# A nanobody interface on bacterial 6-carboxy-5,6,7,8-tetrahydropterin synthase

The nanobody covered a patch of helices and adjoining loops on the bacterial enzyme 6-carboxy-5,6,7,8-tetrahydropterin synthase. This surface mixed aliphatic and aromatic side chains with polar residues and exposed backbone. All structures were computed, and every change in binding was a model's rating of the predicted interface, not a measurement.

Target sequence: MPKWIVSKSIEIDASHIVEGYNGPCARLHGHRWRIEASIIVEKLNEIGIGIDFSEIKQKLENLNLDHQHLNDIISPATAESLAKYIFDTLKQQGLNVLKVTVWETPNNKIEYSDD

Starting nanobody (VHH, 125 residues): QVQLVESGGGSVQAGGSLRLSCAASGTTSNILMYGWFRQAPGKEREGVAALRVVSGKPYYADSVKGRFTVSLDNAKNTVYLQMNSLKPEDTALYYCAASVVNLRFSRMESEADYWGQGTQVTVSA

In silico complex, binder last:
């Protein structure tokens, strides 16, 4: 069956501590994170749209991650846990999520999906 | 769109226990937080406990830590507040609240999207 994958990203500024890590990440620090949700769409509406990008954006923004300390929201406060948290939340809200991608820095990303 | 209905209030002697329930109905799949608040006569409404839905991360006011437990039965869309070791100062009207935005606990009283009508808890000495 043909499928479309609709992706939308946002950027946030958030701090975190990775407890138990041997190095600078064991101390409070922050990143400008990029978060992308990729949604599988199997059917288009009458005007050819599967899911509105603004709907994906709003659901990501409702997580209220920007300007936050991630340890207050998830545990552990790792990029892997953040990706899973976002994936699970969007799936609970009824979206057919292919994957969530989190860049902790411009060159370091984590992708989470279930099979 | 969301209705919240509290139940389980009543009268109990100091040291006793009560379990409050908050049944959520309507478009509940977008709810990211639930909270419990209380208001005693002549006082401002104050936060008691909150729960982040997906992460399960709870928050408690200092005055209830170790005595109260918030939980969620996601299949029933029902939030519970187990109240143990009740004191006369716990006497209040208890409200359930819900938000479609993750909020800090300190912001939930002013910014929560939905509120219940409340259930009375009375703790006699």
């Amino acid at each position: 069956m043909p499928k479309w994958i609709v992706s939308k990203s946002i950027e946030i500024d958030a701090s975190h501590i990775v407890e138990g890590y041997n190095g600078p990440c064991a101390r409070l620090h922050g990143h400008r994170w990029r978060i992308e949700a990729s949604i599988i769409v199997e059917k288009l509406n009458e005007i050819g749209i599967g899911i509105d990008f603004s709907e994906i954006k709003q659901k990501l923004e409702n997580l209220n991650l920007d300007h936050q300390h991630l340890n207050d929201i998830i545990s552990p406060a790792t990029a892997e846990s953040l990706a899973k948290y976002i994936f699970d939340t969007l799936k609970q809200q009824g979206l057919n999520v292919l994957k969530v991608t989190v860049w902790e820095t411009p060159n370091n990303k984590i992708e989470y999906s279930d099979d | 769109q969301v209705q919240l209905v509290e139940s389980g209030g009543g009268s109990v002697q100091a040291g006793g226990s009560l379990r409050l329930s908050c049944a959520a109905s309507g478009t509940t799949s977008n709810i990211l937080m639930y909270g419990w608040f209380r208001q005693a006569p002549g006082k401002e409404r104050e936060g008691v406990a909150a729960l982040r839905v997906v992460s399960g991360k709870p928050y408690y006011a200092d005055s209830v830590k170790g005595r109260f437990t918030v939980s969620l039965d996601n299949a029933k869309n029902t939030v519970y507040l187990q109240m143990n070791s009740l004191k006369p100062e716990d006497t209040a009207l208890y409200y359930c609240a819900a938000s479609v935005v993750n909020l800090r606990f300190s912001r939930m009283e002013s910014e929560a999207d939905y509120w219940g009508q409340g259930t009375q808890v009375t703790v006699s000495a």

Residues are numbered sequentially along each chain, not by an antibody scheme. All substitutions were in the nanobody, and each mutant was made from and compared with the running best, initially the starting design.

## Contacts across the three binding loops

The first substitution, V54K, replaced a CDR2 valine that rested against target Tyr85, Asp88 and Thr89. Predicted binding was far weaker. The model could not place the mutant reliably, probably because this partly nonpolar helical surface suited a charged, flexible side chain poorly, even with Asp88 nearby.

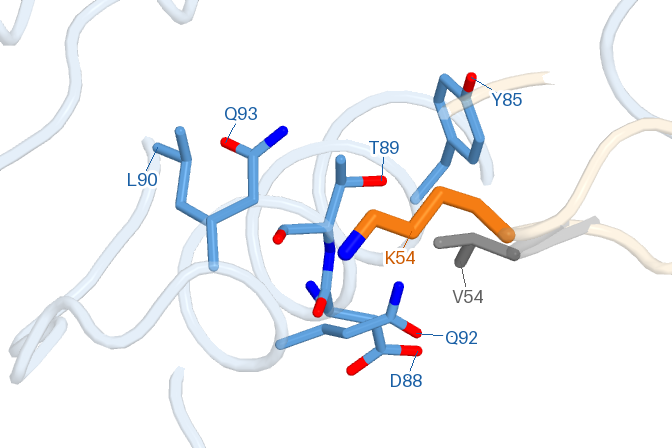
V54K, laid onto the earlier design's pose, near target Tyr85, Asp88, Thr89 and Gln92, with the old side chain gray, the new one orange and target residues blue. Here and below, any dashes link polar atoms that lie close in one sampled model; the discussion ignores those that don't recur across predictions.

I31V shortened a CDR1 isoleucine that only grazed target Gln92. The mutant was about level with the running best by the score and was not kept. Valine made the same faint contact, so the missing methyl group apparently mattered little.

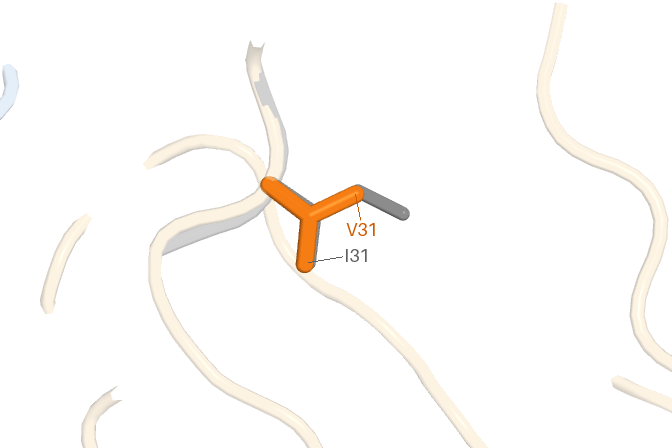
I31V, with no target residue close enough to be drawn.

In CDR3, N102F replaced an asparagine whose backbone hydrogen-bonded to target Asn62 and Asn64. It also lay against target Leu63 and bonded to that residue's backbone and to Tyr85. This mutant was expected to be a much weaker binder. No dependable pose emerged, suggesting that the ring was too bulky for such a closely fitted site.

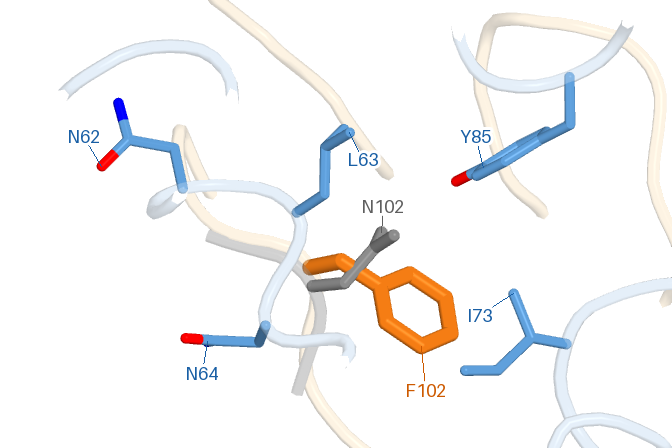
N102F near target Asn62, Leu63, Asn64, Ile73 and Tyr85.

L32S/V100H/R104L changed three residues together. Leu32 in CDR1 had leaned on target Asn62, while in CDR3 Val100 brushed Asn62 and Arg104 brushed target His67 and Gln68. The combination was far inferior by the score. Its placement was uncertain, and the loss could not be assigned to any one substitution.

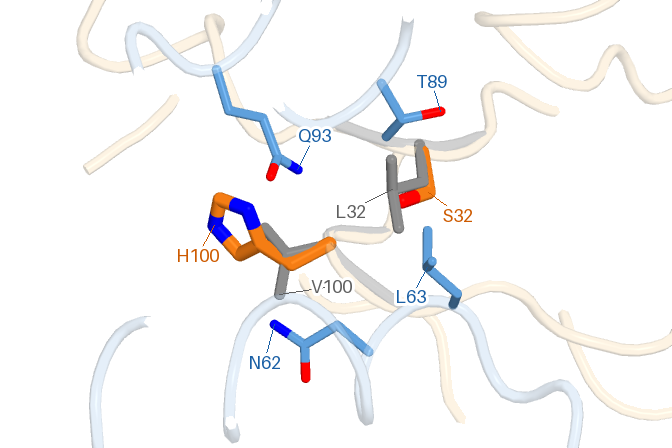
L32S and V100H, laid onto the earlier design's pose, near target Asn62, Leu63, Thr89 and Gln93.

L32N altered only the leucine beside target Asn62, substituting a polar residue of similar size. The result was a much poorer predicted binder, again lacking a reliable pose. Position 32 probably needed a nonpolar side chain, which would also fit the outcome of the mutant carrying serine there.

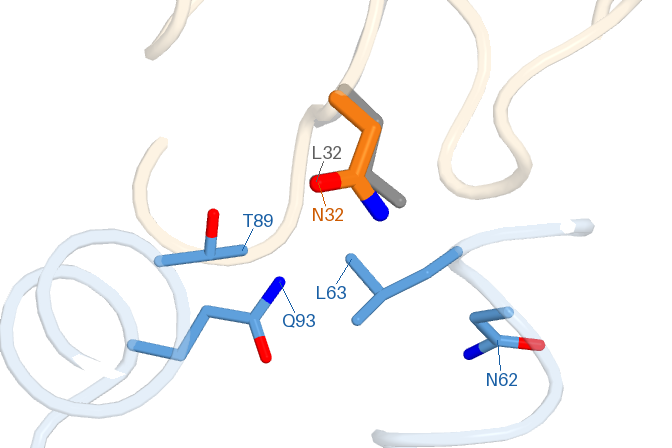
L32N near target Asn62, Leu63, Thr89 and Gln93.

R52K kept the positive charge of a CDR2 arginine that lay against target Ile73. Predicted binding was weaker, and the model did not settle on a pose. Charge alone was evidently insufficient, and the reach or flat guanidinium group of arginine may have mattered.

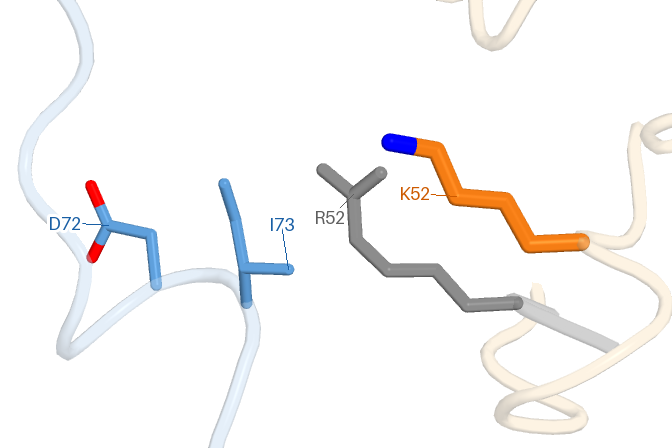
R52K near target Asp72 and Ile73.

N30H replaced a CDR1 asparagine that hydrogen-bonded to target Lys59. Predicted binding was essentially unchanged, and the starting design remained the running best. Histidine merely skimmed target Lys59 and Gln93, so the original bond seemed dispensable, as solvent-exposed hydrogen bonds often are.

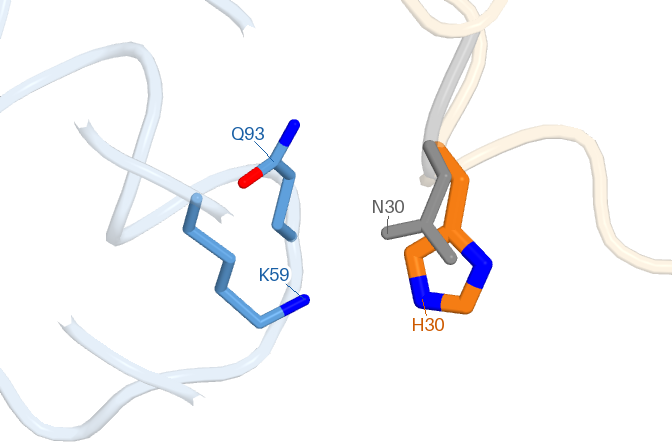
N30H near target Lys59 and Gln93.

## Around target Tyr85 and Ile73

V54F put an aromatic ring in place of the valine contacting target Tyr85, Asp88 and Thr89. The mutant was a better predicted binder and became the running best. Phenylalanine kept all three contacts and extended to target Gln92. Its broad, uncharged ring probably covered more of the helix face than valine, without the cost of burying a charge that lysine would have carried.

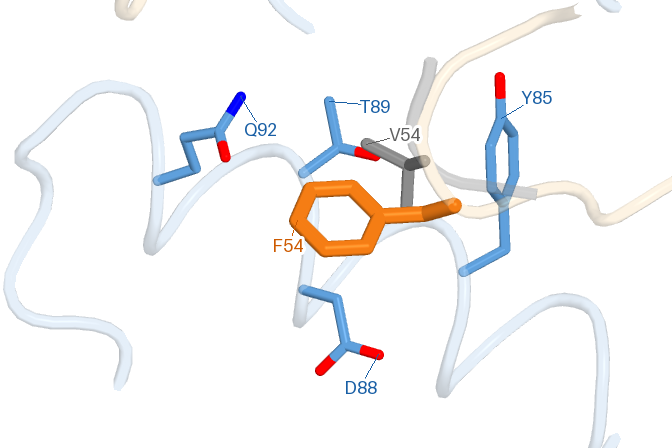
V54F near target Tyr85, Asp88, Thr89 and Gln92.

N102V replaced the asparagine that bonded to the target's Asn62–Asn64 stretch and to Tyr85. The score ranked it about equal to the running best, and it was not adopted at this stage. Valine retained the backbone bonds to Asn62 and Asn64 and the packing against Leu63. The bonds to Leu63 and Tyr85 disappeared, as did one from nanobody Tyr59 to the backbone of target Asp72. Given the phenylalanine result, compact size appeared more important here than polarity.

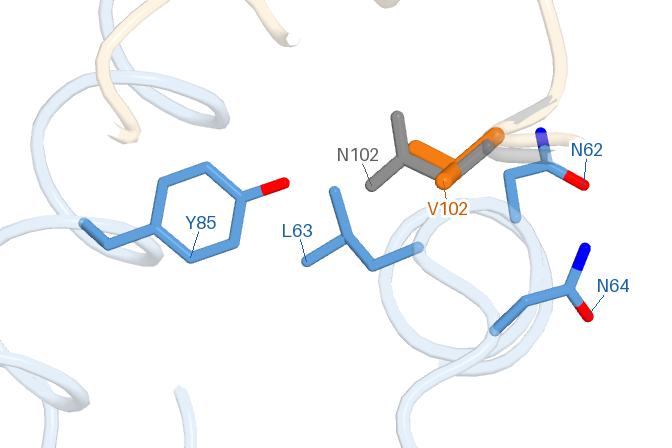
N102V near target Asn62, Leu63, Asn64 and Tyr85.

R52T placed a short, branched residue where arginine met target Ile73. A much weaker binder was expected from this change. Threonine held no consistent contact with the target, presumably because it could not span the gap.

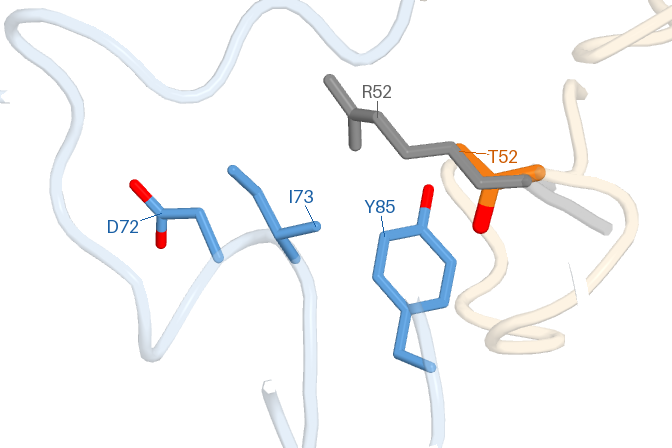
R52T near target Asp72, Ile73 and Tyr85.

R52W offered the same Ile73 contact a large aromatic side chain instead. By the score, this mutant was far inferior. Tryptophan did reach Ile73, but Phe54 lost its contact with target Asp88, and framework Asn74 of the nanobody lost a hydrogen bond to target Gln92. The rigid ring may have shifted the binder, implying that arginine's shape mattered as well as its length.

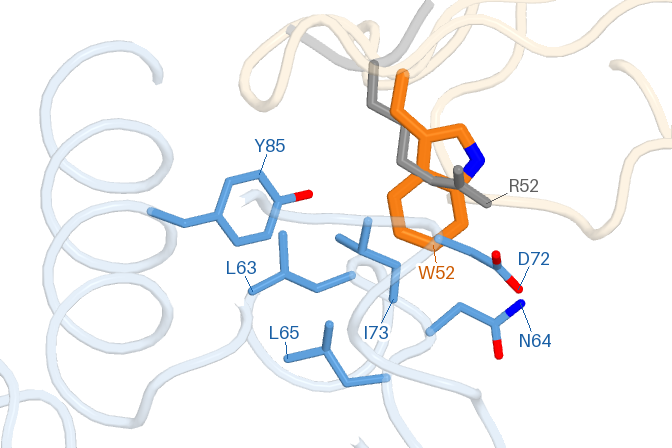
R52W near target Leu63, Asn64, Asp72, Ile73 and Tyr85.

## The rim near target Gln92 and Gln68

S29T added a methyl group to a CDR1 serine in marginal contact with target Gln92 and Gln93. Predicted binding stayed about the same, and the substitution was set aside. Threonine sat more firmly against Gln92, but this peripheral contact apparently added little.

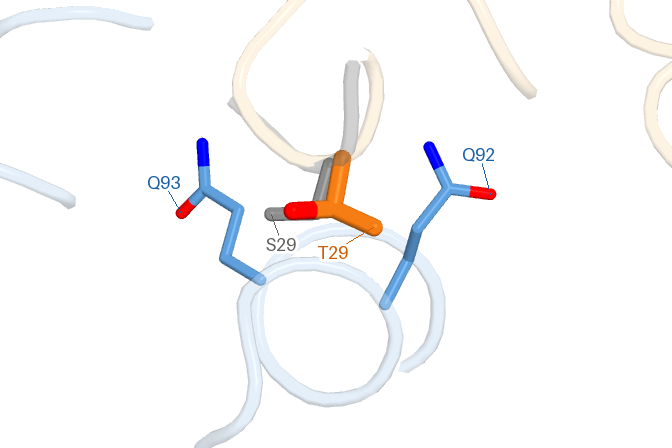
S29T near target Gln92 and Gln93.

R104H changed the CDR3 arginine that lightly touched target Gln68. The mutant was a comparable predicted binder, leaving the V54F design as the running best. Histidine formed a hydrogen bond to Gln68, which at an exposed edge may have offered little over bonding to water.

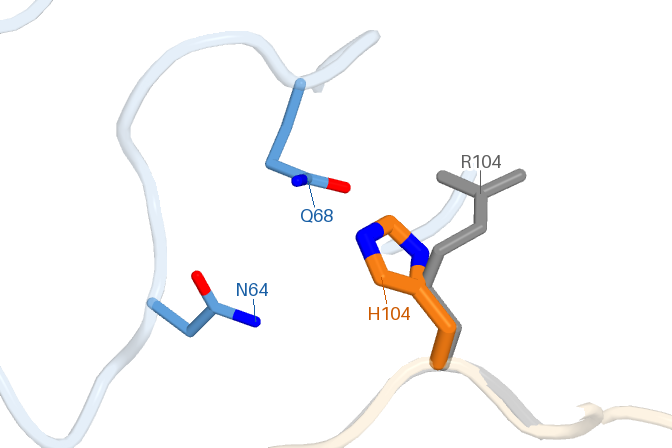
R104H near target Asn64 and Gln68.

## The CDR2 turn and other interface positions

S55A removed the hydroxyl from a CDR2 serine that bonded to the backbone of target Ile73 and nestled against Ile73 and Tyr85. The mutant was superior by the score and was carried forward. Alanine gave up the hydrogen bond but kept both packing contacts. A methyl group probably suited the space between these largely nonpolar side chains better than a hydroxyl, which must shed water to be buried.

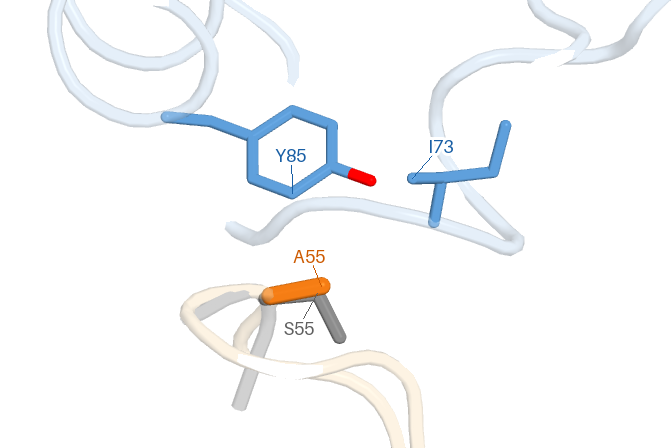
S55A near target Ile73 and Tyr85.

S29R/G56S/N102V involved all three loops. Ser29 had grazed target Gln92 and Gln93, Gly56 had grazed target Ile73 and Ile74, and Asn102 had bonded to the target's Asn62–Asn64 stretch and Tyr85. Predicted binding was stronger, and all three substitutions entered the running best.

Arg29 lay against Gln92, while Ser56 made a backbone-to-backbone hydrogen bond with Ile73 and bonded to the backbone of target Ser75. Nanobody Lys57 gained a contact with Ile74. Val102 behaved as it had alone, and the bond from nanobody Tyr59 to target Asp72 was again lost. Because N102V had been neutral earlier, the new CDR2 bonds were a plausible source of the gain, although G56S was not tested alone.

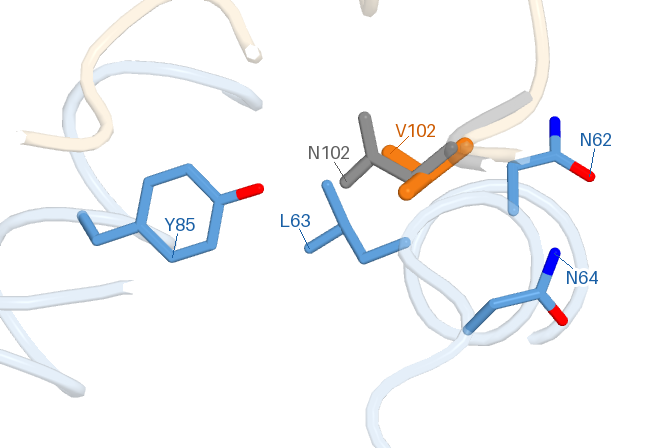
N102V, one of the three substitutions, near target Asn62, Leu63, Asn64 and Tyr85.

S56D introduced a negative charge at the serine bonded to target Ile73 and Ser75. The mutant was expected to bind about as strongly as the running best and was not retained. Aspartate preserved both bonds and added packing against target Ile74 and Ser75, while Arg52 gained hydrogen bonds to target Tyr85 and the Leu63 backbone. These additional contacts did not explain the unchanged outcome.

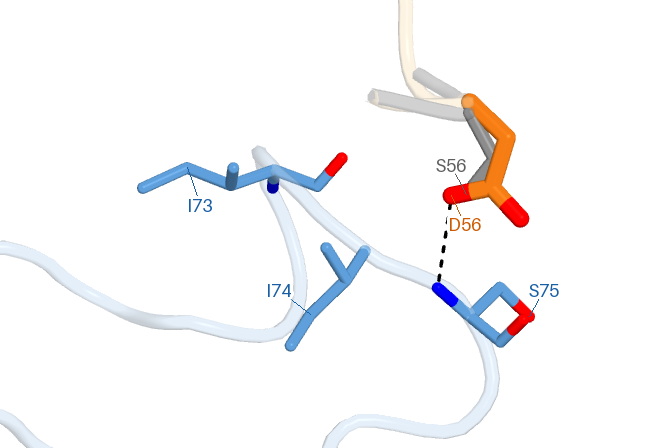
S56D near target Ile73, Ile74 and Ser75.

R52S/V53P/S56Y altered three CDR2 residues. Arg52 had rested on target Ile73, Val53 had brushed target Tyr85, Thr89 and Gln92, and Ser56 had bonded to target Ile73 and Ser75. This was a far poorer predicted binder.

Ser52 only grazed Tyr85, and Pro53 kept the faint contacts of valine. Tyr56 retained the Ile73 bond and lay against Ile74 and Ser75, but no longer bonded to Ser75. Arg29 lost its packing against Gln92, and Ala55 its packing against Ile73 and Tyr85. Removal of Arg52 was a likely contributor given the single mutants, but the other substitutions may also have played a part.

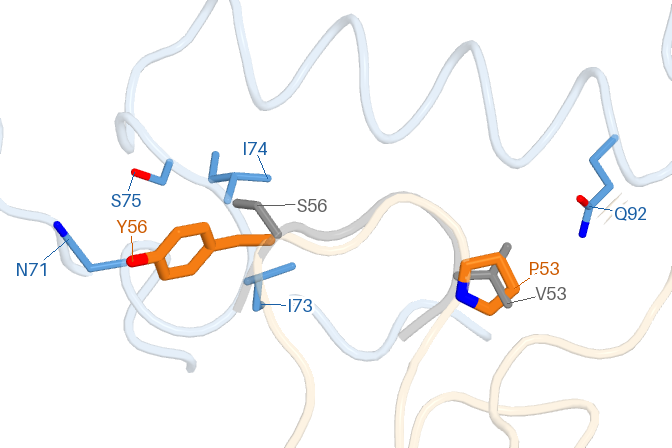
S56Y and V53P near target Asn71, Ile73, Ile74, Ser75 and Gln92.

A55D put a carboxylate in place of the methyl group tucked against target Ile73 and Tyr85. Predicted binding became much weaker. Aspartate found no stable contact, and the interface rearranged: Arg29, Leu32 and Phe54 lost packing against target Gln92, Leu63 and Thr89, respectively. New hydrogen bonds from Asn30, Arg52 and Val100 to target Lys59, Ile73 and Asn62 did not compensate. The site probably could not accommodate a larger, charged group, consistent with its preference for alanine over serine.

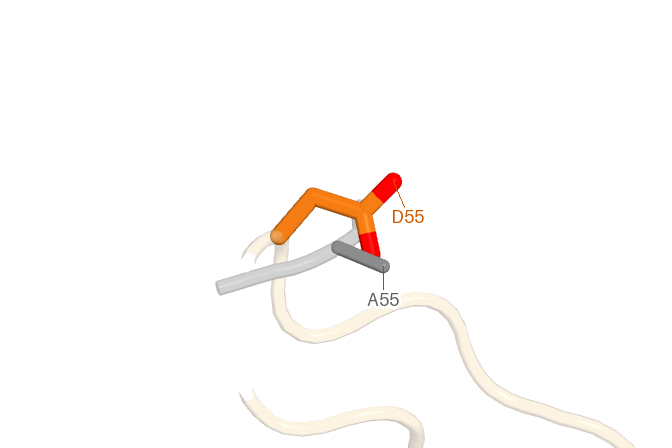
A55D, with the old binder laid onto the new pose and no target residue close enough to be drawn.

R29T shortened the CDR1 arginine lying against target Gln92. The score showed no real difference, and arginine was kept. Threonine made the same contact, suggesting that neither charge nor length mattered much here and that Arg29 had not driven the gain in S29R/G56S/N102V.

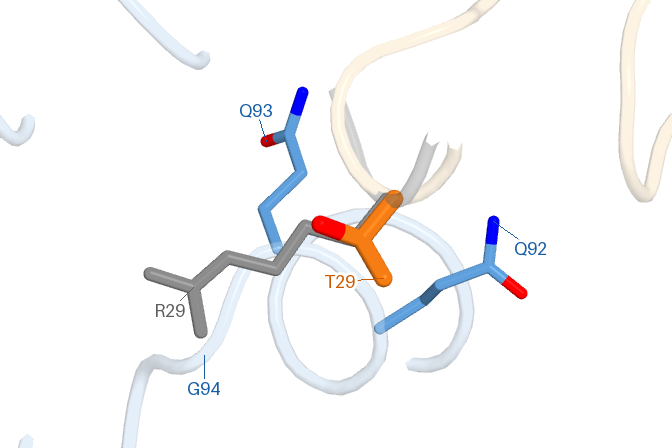
R29T near target Gln92, Gln93 and Gly94.

## The resulting complex

The best design overall was S29R/V54F/S55A/G56S/N102V. It was expected to be a much stronger binder than the starting nanobody, and its interface was modelled with confidence.

Final sequence: QVQLVESGGGSVQAGGSLRLSCAASGTTRNILMYGWFRQAPGKEREGVAALRVFASKPYYADSVKGRFTVSLDNAKNTVYLQMNSLKPEDTALYYCAASVVVLRFSRMESEADYWGQGTQVTVSA

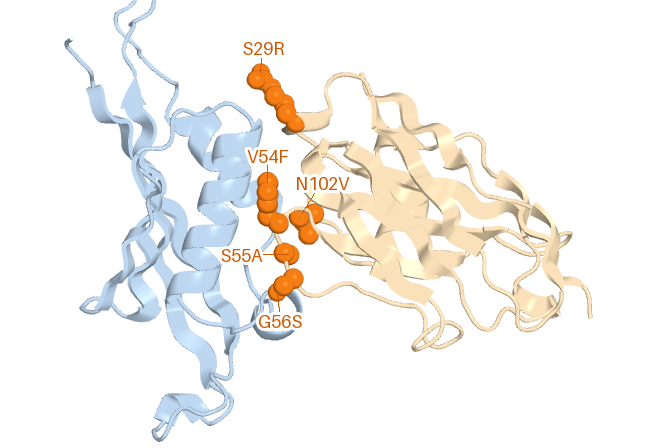
The whole final complex, with the target pale blue, the nanobody pale orange and side chains that differ from the start shown as orange spheres.

## What the target surface favored

The predictions favored an interface built around CDR2. They preferred phenylalanine at nanobody position 54, spread across target Tyr85, Asp88, Thr89 and Gln92, and alanine at 55, fitted against target Ile73 and Tyr85. Arginine at 52, also against Ile73, outranked every replacement tried. Serine and aspartate served equally at 56, both bonding to the backbone of target Ile73 and Ser75, while Lys57, which was never varied, lay along the target's Asn71–Ser75 segment.

Near target Asn62–Asn64, the predictions favored nonpolar leucine at nanobody position 32 and a compact residue at 102, either asparagine or valine, that preserved the backbone hydrogen bonds. Rim positions 29, 30, 31 and 104 tolerated the single substitutions tried, and extra contacts there brought no predicted gain. The changes to avoid, according to the predictions, were lysine at 54, aspartate at 55, a polar residue at 32, a bulky ring at 102 and replacement of Arg52.